The target was a divalent cation transporter, or possibly one domain of it.

Target sequence: MPTVYITAPSDVADEIARTLVEERLAACVNRVDCESTYRWDGAIHEDEEEILLAKTTEECYSALVEHVEALHPYDVPCIERFDETGVLDAFAAWREESVEPSDS

Starting nanobody, numbered sequentially along the chain: QVQLQESGGGLVQAGSSLRLACAATGSGIIVGNMGWYRQAPGKQRGMVAIIKPGGRTYYADSVKGRFTISRDNAKNTVYLQMNSLKPEDTATYYCHAIVKPADATPRAWYFYWGQGTQVTVSS

Co-folded model of the target and the binder:
């Protein structure tokens, strides 16, 4: 089962999280404040962002990424997949029940 | 001091069309995504359509095939053509934009809302 790791500005993170749950592409999304350090235009920058941890299924993964790309303001957004080696059985069942693969 | 100004709402009969417009204004800004959200009484505000600076679009399933979003980047203006309106489209429609100060880092994007324009579709 994939957990998808996304970073975004706080206002955008809120909208991404809401959209993913509303569209049944993620069962839930955890949001964590973070500080990011990165190189841009020859300099080191620091910004505040949010980390989103989206709990989804294999079947919803591609549609989730497409929706995140649509909403994201960055040219190259941080969207990373973690494959879980173990999940509590009841949580896995709840996750499957909470999502619907999109065919559109 | 980013401002979003919507126009084009009103009261119409089911099956009618409306066109909403929203201009983003501000000094020294870069406008990223623009779009429309709506909120009916007793409901949460929900996404209707988004358009990226390059023209790529995304629609909520409930409006696909009926609504068309477009933008004029020279005017920082987004449009929503709403066809085949239904009573369930009745809501306050809010323009939104994601905006960055031109002199800020590439990650300093902020979400802005318009004041809202009422669309009422009678049966």
């Amino acid at each position: 089962m994939p957990t998808v790791y996304i970073t975004a500005p706080s206002d955008v993170a809120d909208e991404i999280a809401r959209t993913l749950v509303e569209e049944r592409l993620a069962a839930c999304v955890n949001r964590v404040d973070c500080e990011s350090t990165y190189r841009w235009d020859g300099a080191i920058h620091e910004d505040e962002e949010e980390i989103l941890l989206a709990k989804t299924t294999e079947e919803c993964y591609s549609a989730l990424v497409e929706h995140v790309e649509a909403l994201h303001p960055y040219d190259v957004p941080c969207i990373e997949r973690f494959d879980e080696t173990g999940v509590l059985d009841a949580f896995a069942a709840w996750r499957e029940e909470s999502v619907e693969p999109s065919d559109s | 001091q980013v401002q979003l100004q919507e126009s084009g709402g009103g009261l119409v009969q089911a099956g009618s069309s409306l066109r909403l417009a929203c201009a983003a204004t501000g000094s020294g800004i870069i406008v990223g995504n623009m779009g429309w959200y709506r909120q009916a009484p007793g409901k949460q505000r929900g996404m209707v359509a988004i358009i990226k600076p390059g023209g790529r679009t995304y629609y909520a399933d409930s409006v696909k095939g009926r609504f068309t979003i477009s933008r004029d980047n020279a005017k920082n203006t987004v449009y929503l053509q709403m066809n085949s309106l239904k009573p369930e489209d009745t809501a306050t429609y809010y323009c939104h934009a994601i905006v960055k100060p031109a002199d800020a880092t590439p990650r300093a994007w902020y979400f802005y809302w318009g004041q809202g324009t009422q669309v009422t579709v009678s049966s």

All structures and effects described here came from a prediction model and may not reflect real binding.

The first step was T105V, and its predicted effect on binding was neutral. The binder's Thr105, in CDR3, had rested against Asp47 on a target strand and hydrogen-bonded to it. Valine, similar in shape but lacking the hydroxyl, only grazed Asp47. That bond appeared dispensable in this setting, and the starting sequence remained the working design.

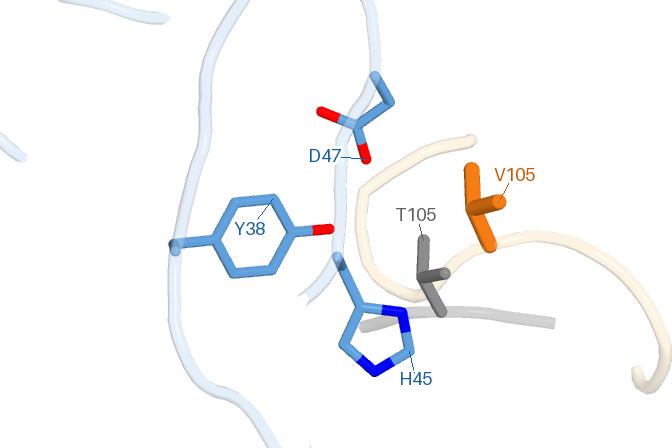
T105V near target Tyr38, His45 and Asp47, with the old side chain in gray, the new one in orange and target residues in blue. Here and below, any dashes link polar atoms that lie close in one sampled model; the text counts only contacts that most of the models share.

Once Y58F+W109Y was introduced, binding was expected to increase. In CDR2, Tyr58 had lain against Ala70 of a target helix; phenylalanine kept that contact and also reached Glu66, while the binder's Arg56 gained a salt bridge to Glu69. In CDR3, Tyr109 covered the target's Pro73 and Tyr74 as tryptophan had. The new contacts pointed to CDR2, although neither substitution was tested alone. The pair entered the working design.

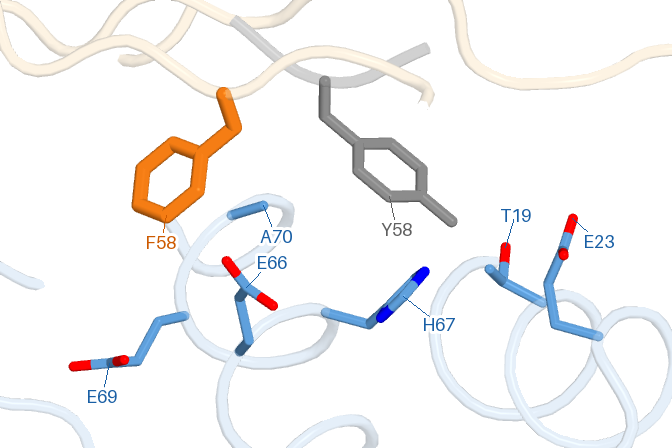
Y58F with target residues including Glu66, Glu69 and Ala70.

I50L+Y109I in the binder was expected to lower affinity sharply. Leu50, in CDR2, retained the contacts with target Ala70 and Leu71, and Ile109 still met Pro73 and Tyr74, adding Pro9. Elsewhere, the binder's Asn33 and Thr105 lost hydrogen bonds to the Ala70 backbone and Asp47, respectively, though Thr105 found Tyr38. A branched chain may have been a poor replacement for a flat ring at 109, but the contacts did not settle the cause. The pair was discarded.

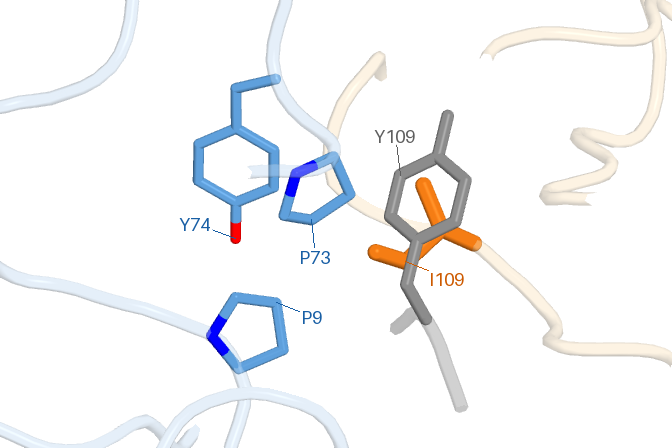
Y109I beside target Pro9, Pro73 and Tyr74.

After Y109W+F111E, predicted binding was on par with that of the working design, which was retained. Trp109 spanned target Pro9, Pro73 and Tyr74. At CDR3 position 111, glutamate gave up the phenyl ring's contact with Glu15 and brought a negative charge near both that residue and Asp11. The binder's backbone hydrogen bond to Asp11 survived, which may explain why the mismatch was tolerated, unless the tryptophan compensated for it.

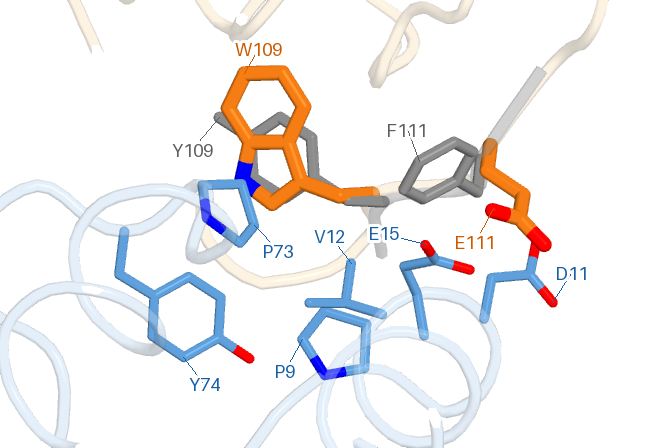
F111E and Y109W with target Pro9, Asp11, Glu15, Pro73 and Tyr74.

Per the model, I98F+R107P probably lowered affinity severely. In CDR3, Ile98 had nestled against the target's Val12 and Pro73, while Arg107 had lain along Tyr38, Asp47 and Tyr74 and formed a salt bridge with Glu49. The variant could not be placed reliably on the target and was dropped. Crowding by phenylalanine, loss of the positive charge and proline's constraint on the loop were all plausible causes.

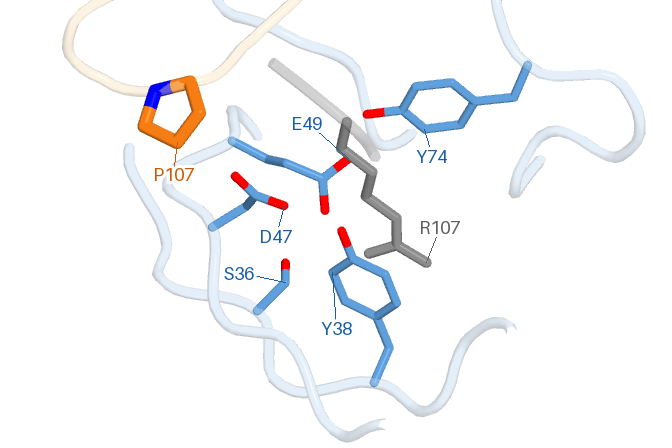
R107P, overlaid on the earlier design's pose, near target Tyr38, Asp47, Glu49 and Tyr74.

The next step was I98L+Y109W+Y110K, and its computed effect on binding was positive. Leu98 kept target Pro73 but let go of Val12, and Trp109 extended to Pro9. Lys110 settled against Asp11, which tyrosine had only brushed, placing a positive charge by an acidic helix. The binder's framework Arg45 also paired with Glu15, and Thr105 gained a hydrogen bond to Tyr38. The credit could not be divided, and all three CDR3 substitutions were carried forward.

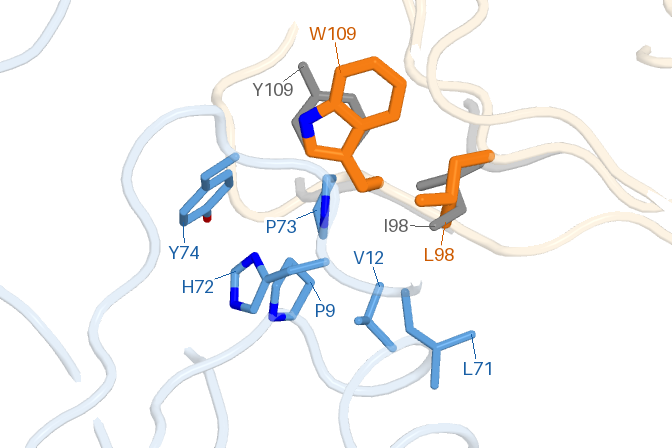
Y109W and I98L with target Pro9, Val12, Pro73 and Tyr74.

With K52R+F58R+R107E in place, binding was expected to fall far below that of the working design. In CDR2, Arg52 kept lysine's hydrogen bonds to the target backbone at Glu69 and His72, and the arginines at 52 and 58 formed salt bridges with Asp75 and Glu66, respectively. Glu107, however, lost arginine's bridge to Glu49 and its hydrogen bonds to Ser36 and Tyr74, and faced Asp47 with a like charge. This reversal probably outweighed the new pairings, though it was not isolated. None was kept.

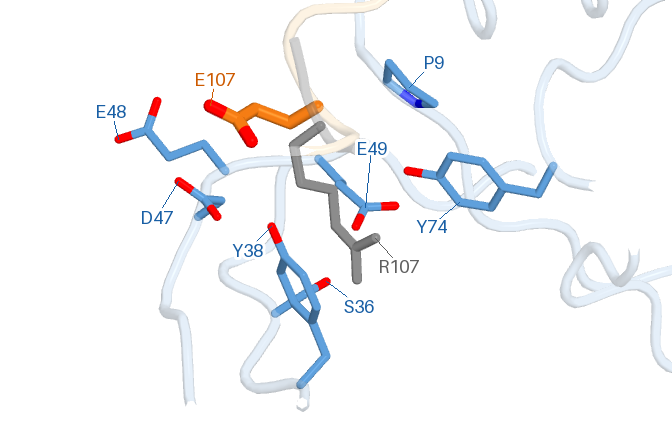
R107E with target Ser36, Tyr38, Asp47, Glu49 and Tyr74.

I50G+R56T+T105S in the binder was expected to reduce affinity greatly. Glycine removed the side chain that had covered target Ala70 and Leu71, and Thr56 could not replace the salt bridge to Glu69. Ser105 still hydrogen-bonded to Asp47 but no longer engaged Tyr38 or His45. New framework contacts apparently did not make up for these losses, and the set was rejected.

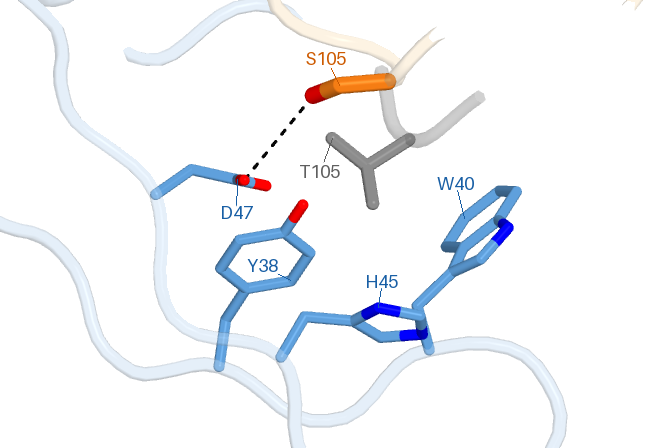
T105S near target Tyr38, Trp40, His45 and Asp47.

Modelled binding after I29F+A102I was level with that of the working design. Neither position 29 in CDR1 nor position 102 in CDR3 made lasting contact with the target, before or after. The added hydrophobic bulk seemed to have nothing to bury against, and it was not adopted.

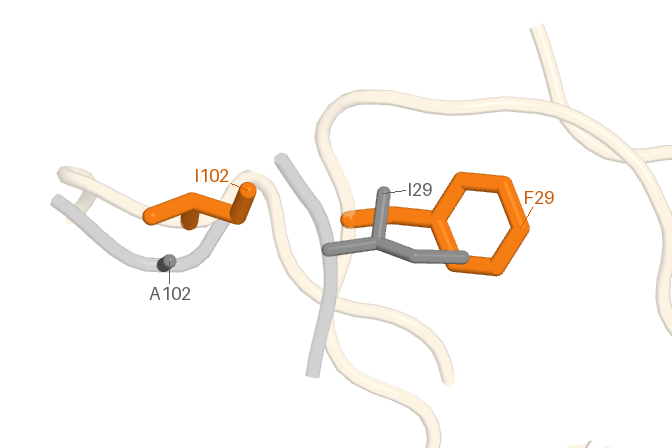
I29F and A102I, with no target residue near enough to be drawn.

According to the model, P106H+F111W probably weakened binding a great deal. Pro106, in CDR3, had sat among the target's Tyr38, Trp40 and Tyr74. Histidine lost Tyr38 and the backbone hydrogen bond to Tyr74, and its neighbours Thr105 and Arg107 also shed contacts. Trp111 kept phenylalanine's contacts with Val12, Glu15 and Leu71 but lost the backbone bond to Asp11. The loop may have been displaced from either position, and both substitutions were discarded.

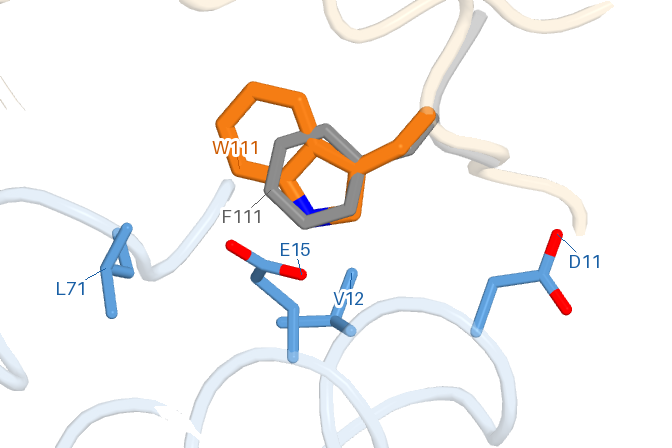
F111W beside target Asp11, Val12, Glu15 and Leu71.

F111D followed, and its predicted effect on binding was neutral. Aspartate abandoned the ring's contacts with target Val12, Glu15 and Leu71 and sat against the like-charged Asp11. As with glutamate, the backbone hydrogen bond persisted, and here the binder's Leu98 regained Val12. The aromatic ring thus seemed inessential, but the working design stayed as it was.

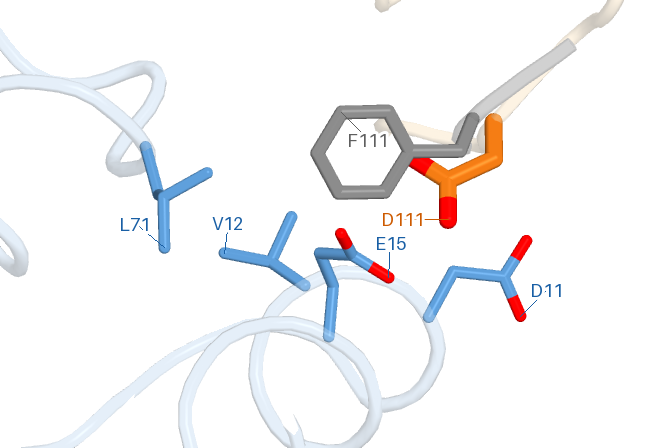
F111D with target Asp11, Val12, Glu15 and Leu71.

Once R107I was made, binding was expected to decrease relative to the working design. Isoleucine touched only target Asp47, forfeiting the salt bridge to Glu49, the hydrogen bonds to Ser36 and Tyr74 and the contact with Tyr38. Further along the binder's loop, Trp109 lost Pro9 and Phe111 lost its bond to Asp11. This single substitution suggested that the site needed arginine's reach and charged tip, so Arg107 was retained.

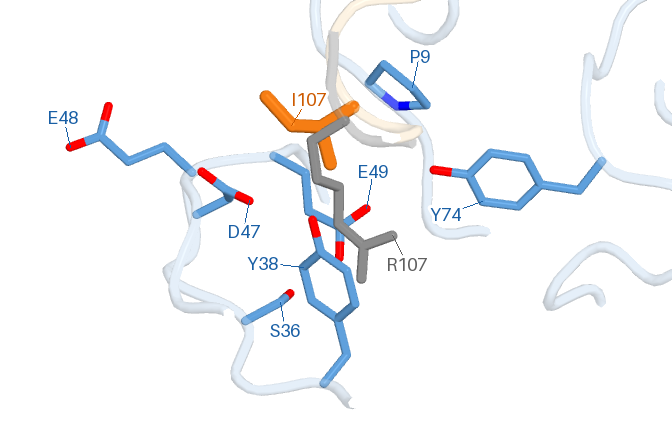
R107I near target Ser36, Tyr38, Asp47, Glu49 and Tyr74.

F111R in the binder was expected to raise affinity. Arginine preserved the backbone hydrogen bond to target Asp11, lay along Glu15 and formed salt bridges with Asp11 and Asp14. The binder's His96 gained a hydrogen bond to Glu15, while Arg45 lost its bridge to that residue. A position that had tolerated acids apparently did better with a charge complementary to the helix. Arg111 joined the working design.

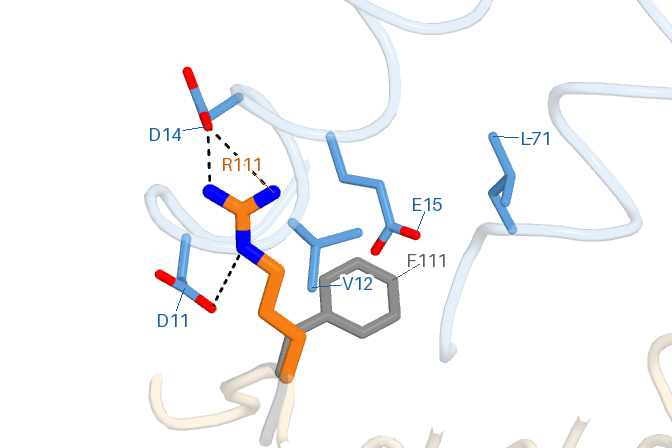
F111R with target Asp11, Val12, Asp14, Glu15 and Leu71.

Following I50D+F58S+T105D, predicted binding was much worse than that of the working design. Ile50 and Phe58 had covered the target helix around Ala70, and Thr105 had hydrogen-bonded to Tyr38 and Asp47. The model found no dependable arrangement for the variant, which was set aside. Stripping hydrophobic surface from CDR2 while adding acids opposite an acidic target offered a likely explanation.

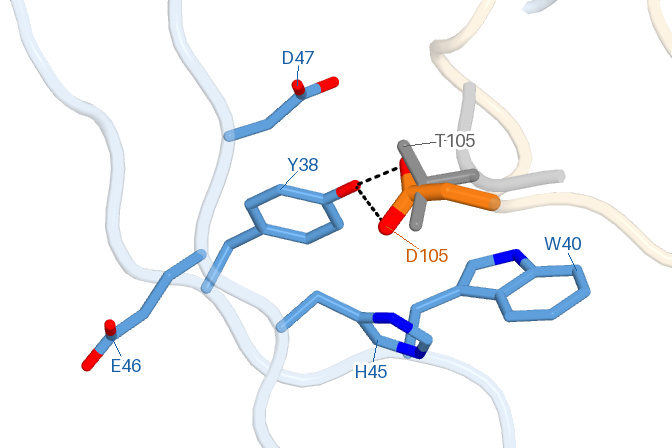
T105D near target Tyr38, His45, Glu46 and Asp47.

Per the model, T105I probably lowered affinity steeply. Isoleucine rested against target Asp47 but lost threonine's hydrogen bonds and its contact with His45. The binder's Pro106 also came away from Tyr74, and Arg107 from Ser36. Valine had been tolerated earlier, so either the extra bulk disturbed the loop or the hydroxyl mattered more once it also engaged Tyr38. Thr105 was kept.

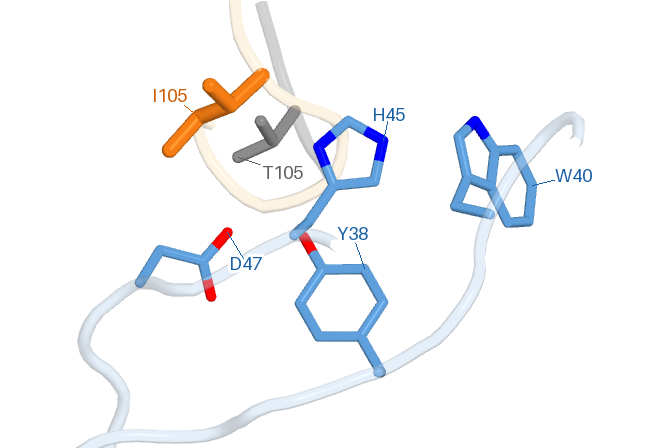
T105I with target Tyr38, Trp40, His45 and Asp47.

For A104G+P106I+R107V, the computed effect on binding was negative. CDR3 position 104 only skimmed target Trp40 with either residue. Ile106 preserved proline's contacts, including the backbone bond to Tyr74, and added Tyr38. Val107 touched only Asp47, losing arginine's hydrogen bonds and its salt bridges to Asp47 and Glu49. The resemblance to R107I made position 107 the likeliest cause, and the set was not adopted.

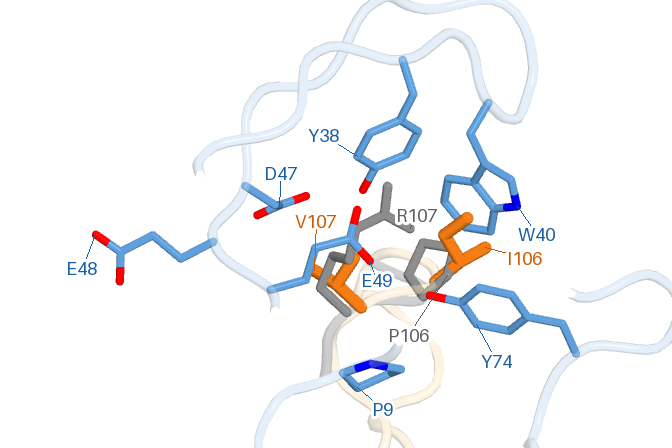
R107V and P106I with target Tyr38, Trp40, Asp47, Glu49 and Tyr74.

With N33Y introduced, binding was expected to drop far below that of the working design. Asn33, in CDR1, had hydrogen-bonded to the target backbone at Ala70, Leu71 and His72, where a helix gives way to a loop. Tyrosine merely leaned on Leu71, and the binder's His96 and Arg107 lost polar contacts too. A compact amide appeared to suit this exposed backbone much better than a large ring, and Asn33 stayed.

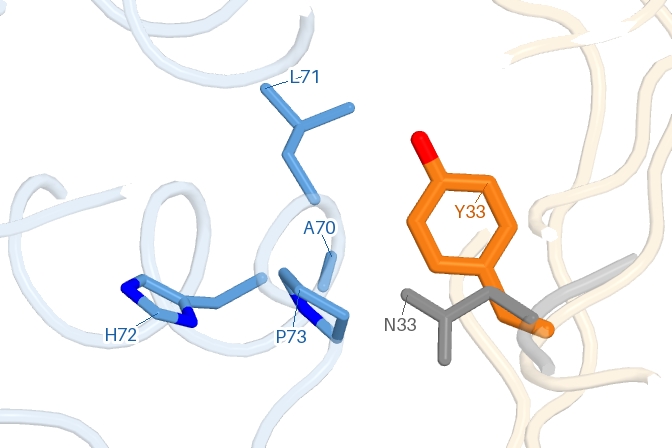
N33Y beside target Ala70, Leu71, His72 and Pro73.

R56H+L98G in the binder was expected to lower affinity substantially. His56 lost the salt bridge to target Glu69, and Gly98 left Val12 and Pro73 uncovered. Some of the hydrogen bonds from the binder's Asn33 and Lys52 to the target backbone also disappeared, suggesting that the shortened side chains had supported neighbouring contacts. Their separate costs were unknown, and neither substitution was kept.

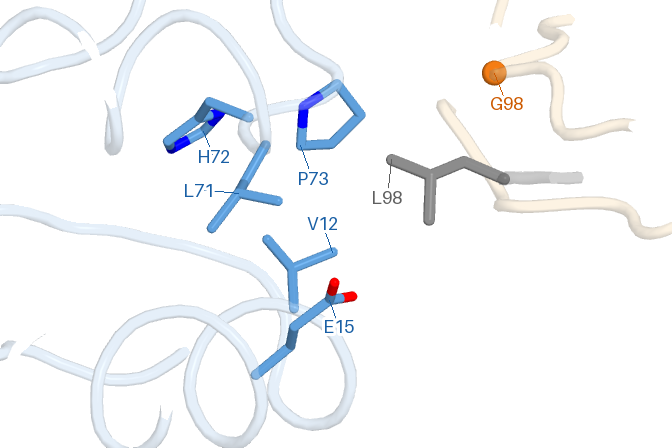
L98G near target Val12, Leu71, His72 and Pro73.

After N33F+I50V+F58K, modelled binding was far worse than that of the working design. The variant had no trustworthy placement, so its contacts could not be read. Phenylalanine at 33 could not supply asparagine's hydrogen bonds, echoing N33Y, while valine and lysine may have weakened the hydrophobic cover over target Ala70. The working design was unchanged.

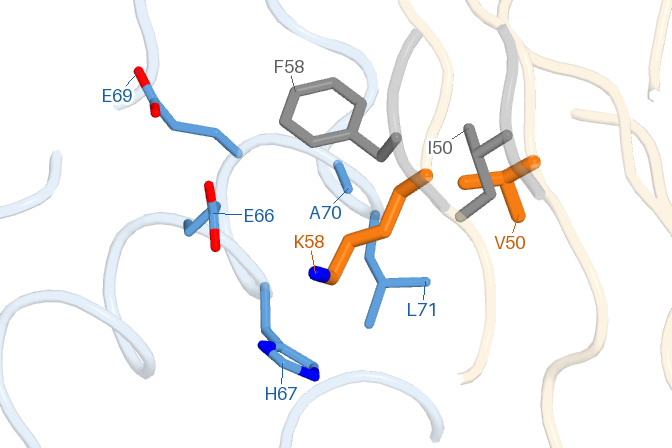
F58K and I50V with target Glu66, Glu69, Ala70 and Leu71.

The best design overall carried Y58F+I98L+Y110K+F111R, with position 109 restored to tryptophan. It was predicted to bind far better than the starting nanobody, through a confidently modelled interface.

Final sequence: QVQLQESGGGLVQAGSSLRLACAATGSGIIVGNMGWYRQAPGKQRGMVAIIKPGGRTFYADSVKGRFTISRDNAKNTVYLQMNSLKPEDTATYYCHALVKPADATPRAWKRYWGQGTQVTVSS

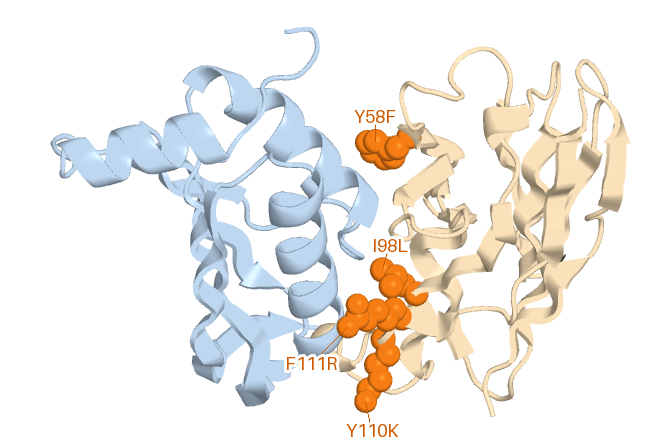
The final complex, with the target in pale blue, the binder in pale orange and side chains that differ from the start as orange spheres.

The predictions favored a binder that met this target's acidic patches with long, positive side chains: Arg107 at Asp47 and Glu49, and Arg111 at Asp11 and Asp14. They also favored compact polar residues where hydrogen bonds were closely spaced, with Asn33 against the backbone from Ala70 to His72 and Thr105 between Tyr38 and Asp47. These four binder positions had the support of single substitutions.

Evidence from combined substitutions favored Arg56 opposite Glu69, with Lys52 on the nearby backbone and Lys110 by Asp11. It also favored hydrophobic cover from Ile50 and Phe58 around Ala70, leucine or isoleucine at 98 against Val12 and Pro73, Pro106 beside Trp40 and Tyr74, and an aromatic ring at 109 over Pro73 and Tyr74. The changes to avoid, by these predictions, were a ring at 33, isoleucine at 105, loss of arginine at 107 and probably truncation at 50 or 98. Extra hydrophobic bulk away from the interface brought no expected gain.